Sequence edits in a minibinder against a Pseudonocardia PE family protein

The target was a PE family protein from Pseudonocardia.

Target sequence: MPDMLRVDPHRLTAAREAYDKALDELEPQLDHLLNAGFIRTPWLGDNVSNEVVARYNSMVMKSDLGTYQAMRRYGIELKAIRDQFAQMEQAYLAAEAANARLPRRVE

Starting minibinder sequence: NIEEELDLVMEFIEEAKAKLERKAKKIKKGGDDDDDEEEIKKLEDLIDFLKKVLDIFKEIREIIDKIDKINKRLSKIFGDDDDD

Predicted structure:
Amino acid sequence: MPDMLRVDPHRLTAAREAYDKALDELEPQLDHLLNAGFIRTPWLGDNVSNEVVARYNSMVMKSDLGTYQAMRRYGIELKAIRDQFAQMEQAYLAAEAANARLPRRVE
Amino acid sequence: NIEEELDLVMEFIEEAKAKLERKAKKIKKGGDDDDDEEEIKKLEDLIDFLKKVLDIFKEIREIIDKIDKINKRLSKIFGDDDDD
Repeated sequence: MPDMLRVDPHRLTAAREAYDKALDELEPQLDHLLNAGFIRTPWLGDNVSNEVVARYNSMVMKSDLGTYQAMRRYGIELKAIRDQFAQMEQAYLAAEAANARLPRRVE
Repeated sequence: NIEEELDLVMEFIEEAKAKLERKAKKIKKGGDDDDDEEEIKKLEDLIDFLKKVLDIFKEIREIIDKIDKINKRLSKIFGDDDDD
């Protein structure tokens, strides 16, 4: 049974726009965390503060396996999904510009 | 899993804030020493930093929840695509 599905172009545009909006919200937060989320110098001489600073830096900001880098990779994956919808959107527009033929009954 | 990592980080930050707050409170109760005021201020500055970072993580967590909803809706629209 051959299936021919037509993708609604409004749904492609809506999907691409939804990921664009999510990326536009996410990227400034990641940039903010990069610029302001490092504790660069120990300010404190007590053992509790030093332990908190060391664990925060190690867990969140400094490790390649840390949470900041994990969020950056998540953003890259999200951009790839957005790009897939953008490519489908462009393919639809190109087919429309080539003067779409009336579909024939598939039998 | 990014959601689990974010939840763990936010839990760590909440616990760290609580520990620092208890330490600052103990210093206030135990000290007549003016040198302790400077240490208390530095602890409060670190607490304030952690609170601001926690707010950033909370916003990111909400954005990820929105993305999860987008992904669910699009999976329904575009059929039984993969789950990679």

All structures and binding outcomes described here were predicted by computation, and none was measured experimentally.

The first design introduced L20A and F78M into the starting binder, which served as the initial working design. L20, in the binder's first helix, had rested against target S49 and V52, while F78, in its second helix, had lain among target V7, R11, L12 and F85. The pair was computed to be unfavorable. A20 made no consistent contact, and M78 touched target M88 instead of the former partners. Lost packing at either site could have been responsible.

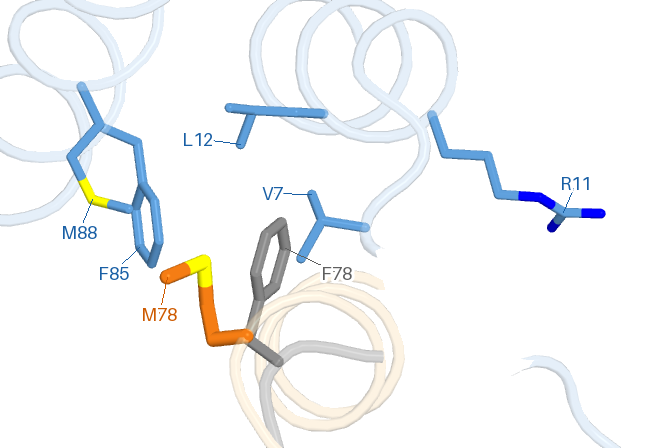
Binder edit F78M, with the old side chain in gray, the new one in orange, and target V7, R11, L12, F85 and M88 in blue. Dashes in these pictures mark polar contacts in a single prediction; the text follows the consensus of the predictions, so the two can differ.

I63P and I64K changed neighboring residues of the second helix, where I63 had touched target E25 and L26, and I64 had touched target Y74. This design was expected to reduce affinity. Both positions kept their partners, and P63 added target A22, but binder F57 and I60 lost target M71. Proline, which lacks a backbone amide hydrogen, may have strained the helix, and lysine may have brought charge into a nonpolar setting.

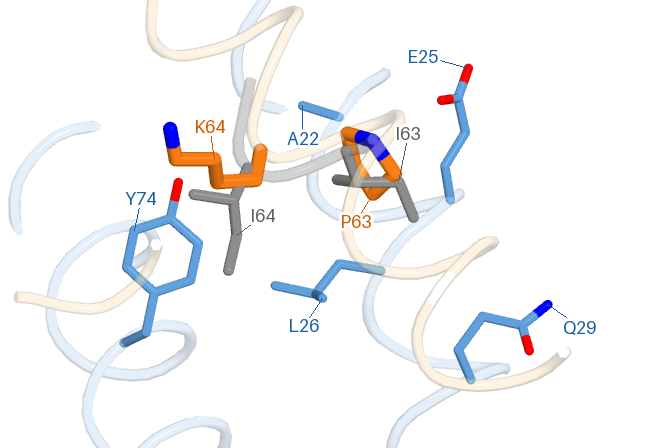
Binder edits I63P and I64K beside target A22, E25, L26, Q29 and Y74.

The next design combined I2A and K23P in the first helix. I2 had contacted target A70, M71 and Y74, and K23 had reached target D46 and V48. The edits were predicted to be damaging. A2 retained only Y74, and P23 had no stable partner. Reduced hydrophobic coverage and a proline within a helix were both plausible causes.

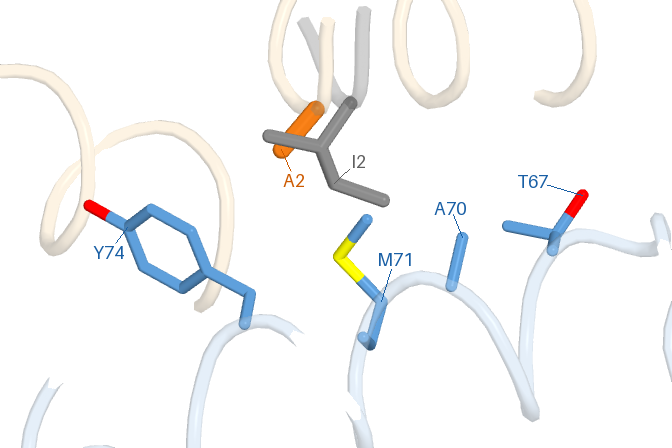
Binder edit I2A with target T67, A70, M71 and Y74.

F12K and L46H altered one residue in each helix. F12 had lain against target R55, Y56 and M59, and L46 against target L44, S49 and V53. The result was computed to be strongly unfavorable. Neither new side chain held a contact, and the binder adopted a different pose. This suggested that one or both hydrophobic residues had helped to seat the binder in a way their more polar replacements could not.

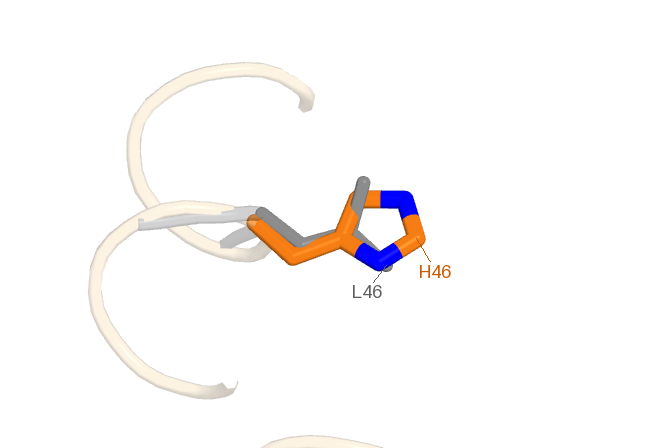
Binder edit L46H, with the old binder overlaid on the new pose and no target residue near enough to be drawn.

Another design paired L43S with I77Y. L43 had only grazed target L44, D46 and S49, whereas I77 had leaned on target R11. These edits were predicted to be tolerated, with no clear gain, and were not kept. S43 brushed target S49, and Y77 stayed against R11. Both positions probably lay at the margin of the interface, where side-chain identity mattered less.

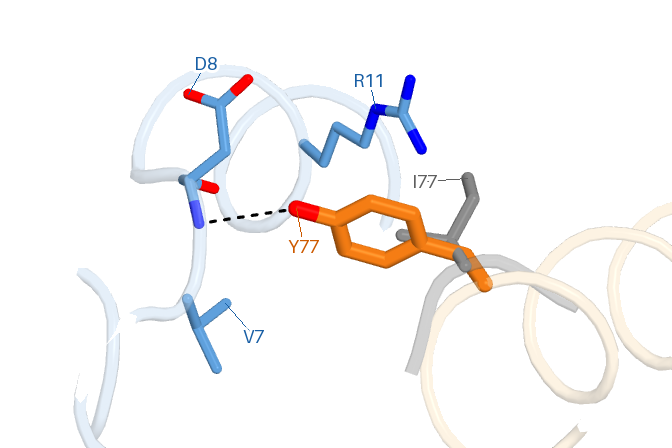
Binder edit I77Y near target V7, D8 and R11.

V53Y and N71L followed. Binder V53 had contacted target Y56, and N71 had formed a hydrogen bond with target Y19. The combination was expected to reduce affinity. Y53 turned toward target H32, L33 and G37 and hydrogen-bonded to the backbone of target A36, while binder F49 lost G37. L71 still touched Y19, but without the hydrogen bond. The tyrosine may have crowded F49, or the missing polar interaction may have outweighed the new contacts.

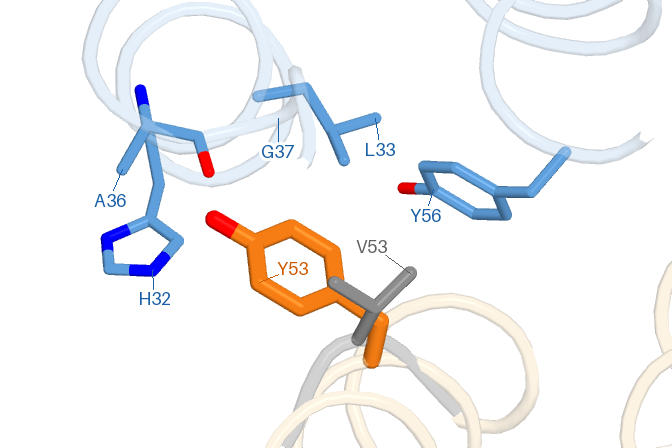
Binder edit V53Y among target H32, L33, A36, G37 and Y56.

Position 71 was varied again in a design carrying K42L and N71D. K42 had touched target L44, and N71 was the hydrogen-bond partner of target Y19. The pair was computed to be neutral and was set aside. L42 remained against L44, and D71 preserved the hydrogen bond. Taken with the leucine variant, this was consistent with a preference for a polar group opposite the tyrosine hydroxyl.

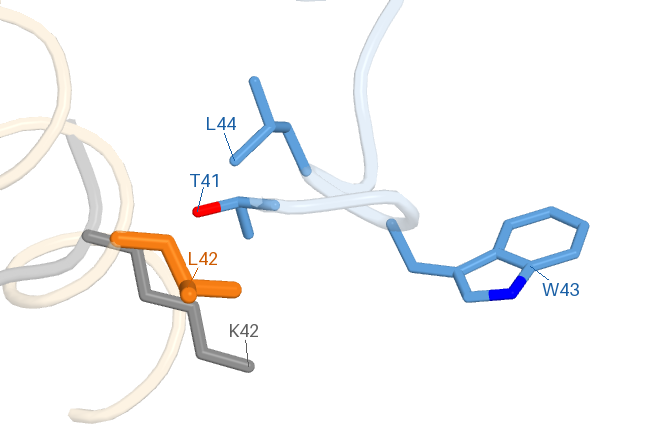
Binder edit K42L with target T41, W43 and L44.

F12Y and K42I changed the binder residue facing target R55, Y56 and M59 and the one facing target L44, respectively. Affinity was expected to stay about the same, so the starting sequence remained the working design. Y12 kept the same partners, and I42 touched target W43 as well as L44. Unlike the earlier lysine, tyrosine retained an aromatic ring, which probably let it cover the same surface.

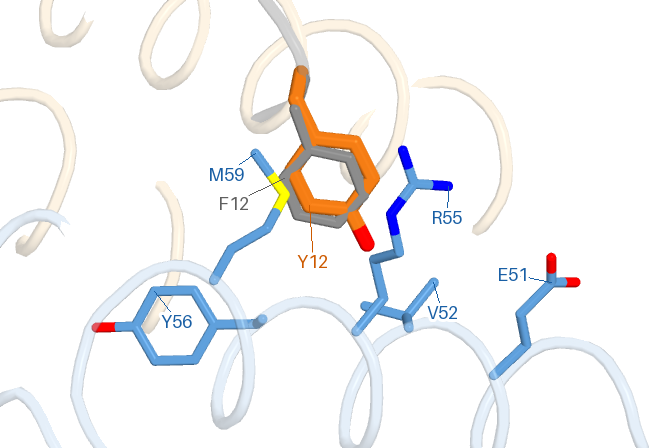
Binder edit F12Y beside target E51, V52, R55, Y56 and M59.

The next edits were E39L and D83P. E39, in the second helix, had placed its negative charge near that of target D46, while D83, in the terminal loop, had no consistent contact. The pair was predicted to be advantageous, and both edits entered the working design. L39 settled against target G45 and D46, binder K23 formed a salt bridge with D46, and binder K42 hydrogen-bonded to the backbone of target L44. P83 remained uninvolved. Replacing charge repulsion with packing was the likeliest explanation, although E39L was not tested alone. The salt bridge seemed insufficient by itself, having also appeared in designs that brought no gain.

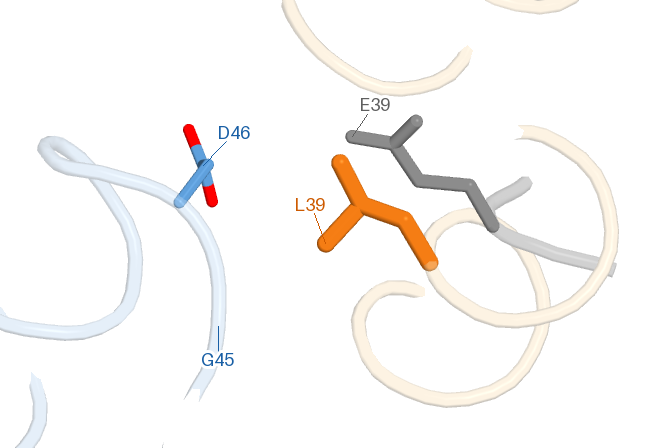
Binder edit E39L next to target G45 and D46.

On this new background, F49L and F57V replaced two aromatic residues of the second helix. F49 had contacted target G37, F38, I39 and Y56, and F57 had contacted target L33, V60 and M71. The design was computed to be unfavorable. L49 reached only I39, and V57 had no lasting contact. The smaller side chains apparently could not span the surfaces covered by the rings, despite being hydrophobic.

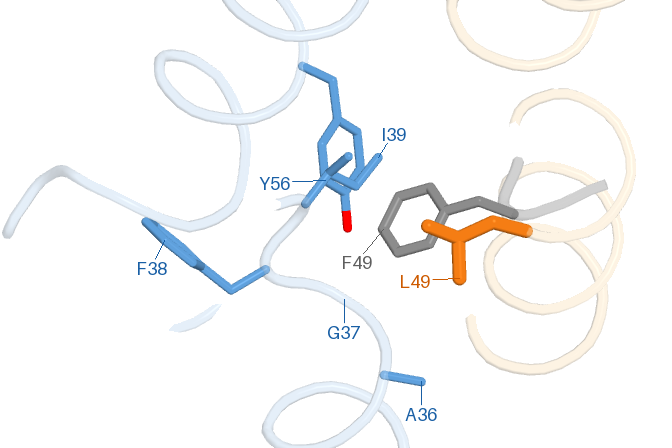
Binder edit F49L with target A36, G37, F38, I39 and Y56.

I64V was then combined with D84N. I64 had rested on target Y74, and the terminal D84 had no regular partner. The edits were predicted to be tolerated, but offered no advantage and were not retained. V64 still touched Y74, and N84 stayed free of stable contacts. A slightly smaller aliphatic residue thus appeared adequate at position 64.

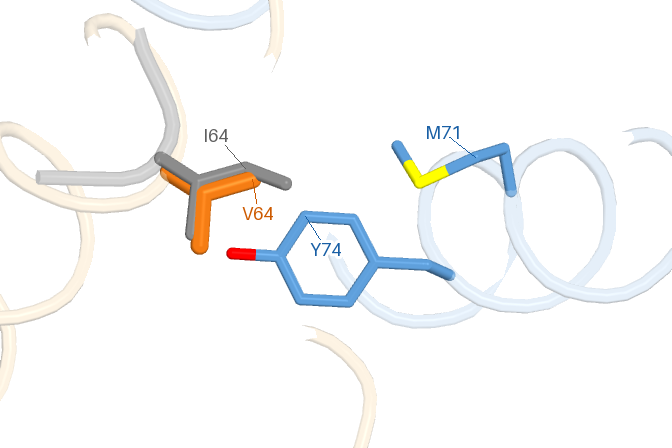
Binder edit I64V beside target M71 and Y74.

A further design carried A16Y and I67Q. A16 had faced target V52, and I67 had sat among target A22, Y74 and L78. These edits were expected to reduce affinity. Y16 added target E51, while Q67 kept L78 and gained target Y19 but lost A22 and Y74. Binder V9 and F12 also lost target V60 and Y56, respectively. The bulky tyrosine may have displaced the first helix, and the glutamine amide may have been poorly suited to a largely nonpolar site.

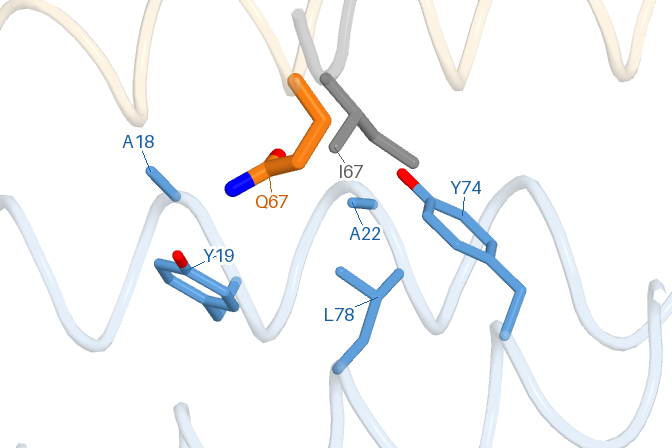
Binder edit I67Q among target A18, Y19, A22, Y74 and L78.

L6R and F57M involved residues that approached target M71 from different helices, with F57 also touching target L33 and V60. The pair was predicted to be severely damaging. R6 lay against target T67 instead, and M57 only skimmed that residue. Farther away, binder L39 lost target G45 and D46. Introducing a charge while removing a ring probably disrupted the hydrophobic cluster around M71, though the share of each edit was unresolved.

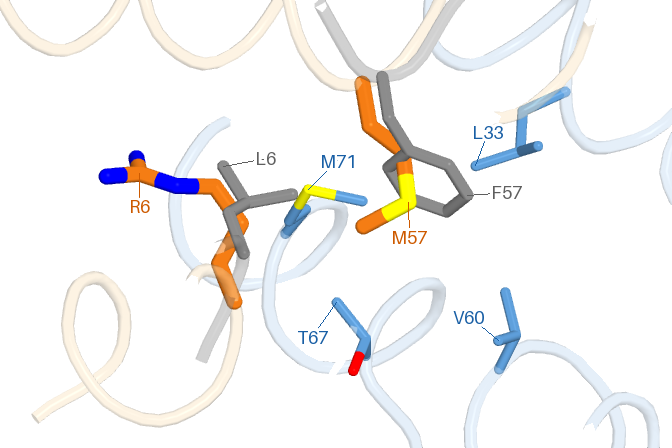
Binder edits F57M and L6R with target L33, V60, T67 and M71.

I2M and I60L also lay near target M71. Besides that residue, I2 had touched target A70 and Y74, and I60 had touched target L26 and Q29. This design was computed to be favorable and became the working design. M2 kept the same partners, while L60 exchanged L26 for target L30. Binder E5 gained a hydrogen bond to target T67, binder L50 reached target Y56, and binder F57 shifted from M71 to T67. Both edits preserved hydrophobicity while removing a branch next to the backbone, which may have improved the fit or stabilized the helices. Neither could be credited separately.

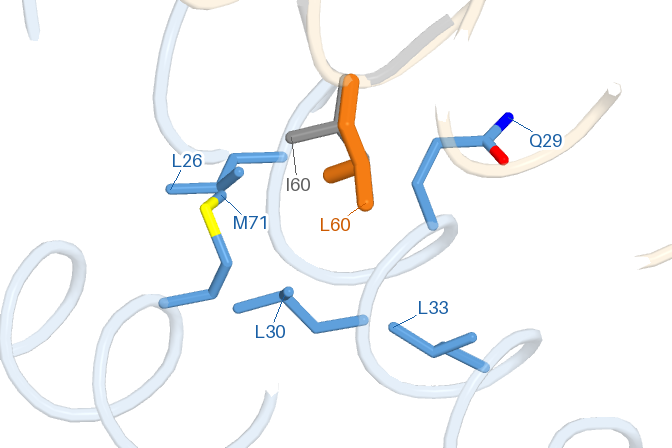
Binder edit I60L among target L26, Q29, L30, L33 and M71.

F49I and I70P were made in the updated working design. F49 had covered target G37, F38, I39 and Y56, and I70 had contacted target A18 and Y19. The edits were expected to reduce affinity sharply. I49 retained only I39, as leucine had earlier, and P70 made no persistent contact. Loss of the ring was probably compounded by a proline that removed packing and may have distorted the second helix.

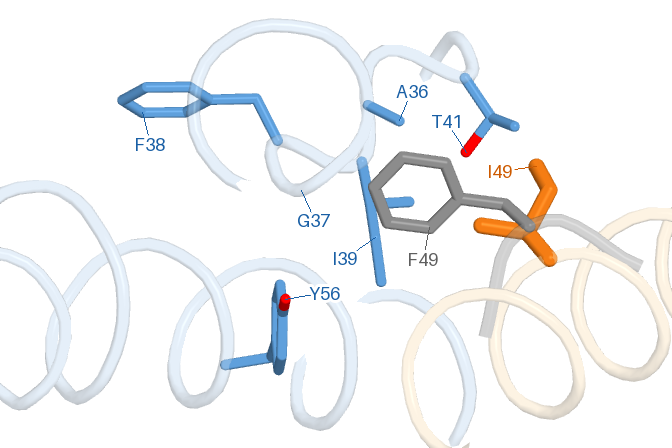
Binder edit F49I with target A36, G37, F38, I39, T41 and Y56.

Another design joined A16I with I64F. A16 had touched target V52, and I64 by now lay against target M71 and Y74. The combination was computed to be strongly unfavorable. Both new residues kept those partners, and F64 added target L26, but binder L20 lost target S49 and V52, and binder L39 lost target D46. Extra bulk at one or both sites may have wedged the surfaces apart elsewhere.

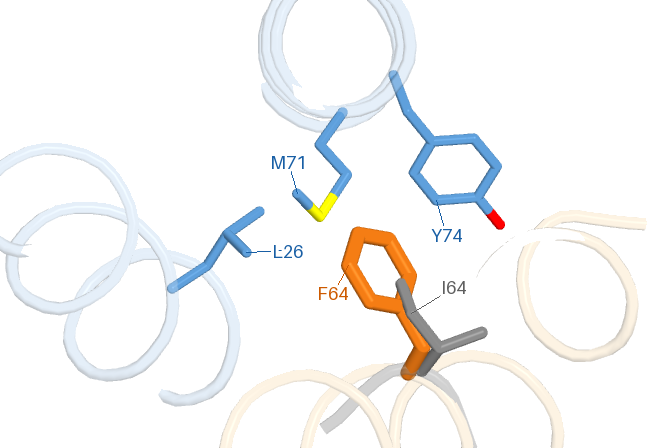
Binder edit I64F beside target L26, M71 and Y74.

The best design overall therefore carried I2M, E39L, I60L and D83P. It was predicted to bind better than the starting sequence, and its interface was modelled with confidence.

Final minibinder sequence: NMEEELDLVMEFIEEAKAKLERKAKKIKKGGDDDDDEELIKKLEDLIDFLKKVLDIFKELREIIDKIDKINKRLSKIFGDDDPD

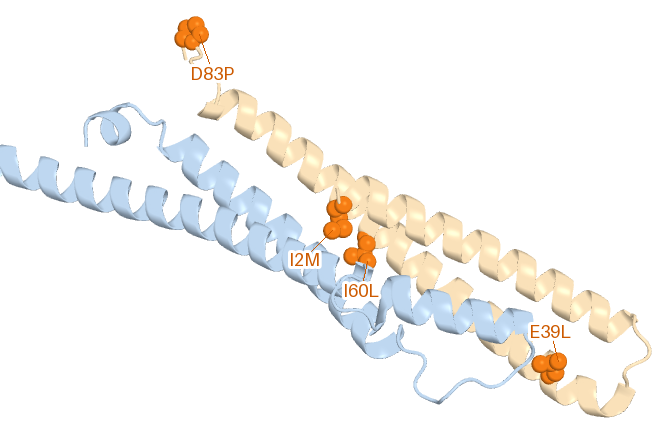
The whole final complex, with the target in pale blue, the binder in pale orange, and side chains that differ from the start as orange spheres.

Because the edits came in pairs, preferences at single positions remained inferences. Overall, the predictions favored a long hydrophobic face spread over two intact helices. Aromatic rings suited binder position 12, against target R55, Y56 and M59, position 49, against target G37 to I39 and Y56, and position 57, against target L33 and V60. Around target M71 and Y74, the favored binder residues were methionine at 2, leucine at 6 and 60, isoleucine or valine at 64, and isoleucine at 67. Binder L20, L46, I70 and F78 also appeared worth preserving. Position 16 seemed to need a small side chain, position 71 a hydrogen-bond partner for target Y19, and position 39 an uncharged residue such as leucine beside target D46. Binder positions 42, 43 and 77 accepted the replacements tried.

The predictions argued against proline within either helix, charged or polar residues at the hydrophobic positions, smaller replacements for the aromatic rings, added bulk at 16 or 64, and a negative charge facing target D46. The computed gains came with relieving that repulsion and with modest changes of shape on an already hydrophobic face.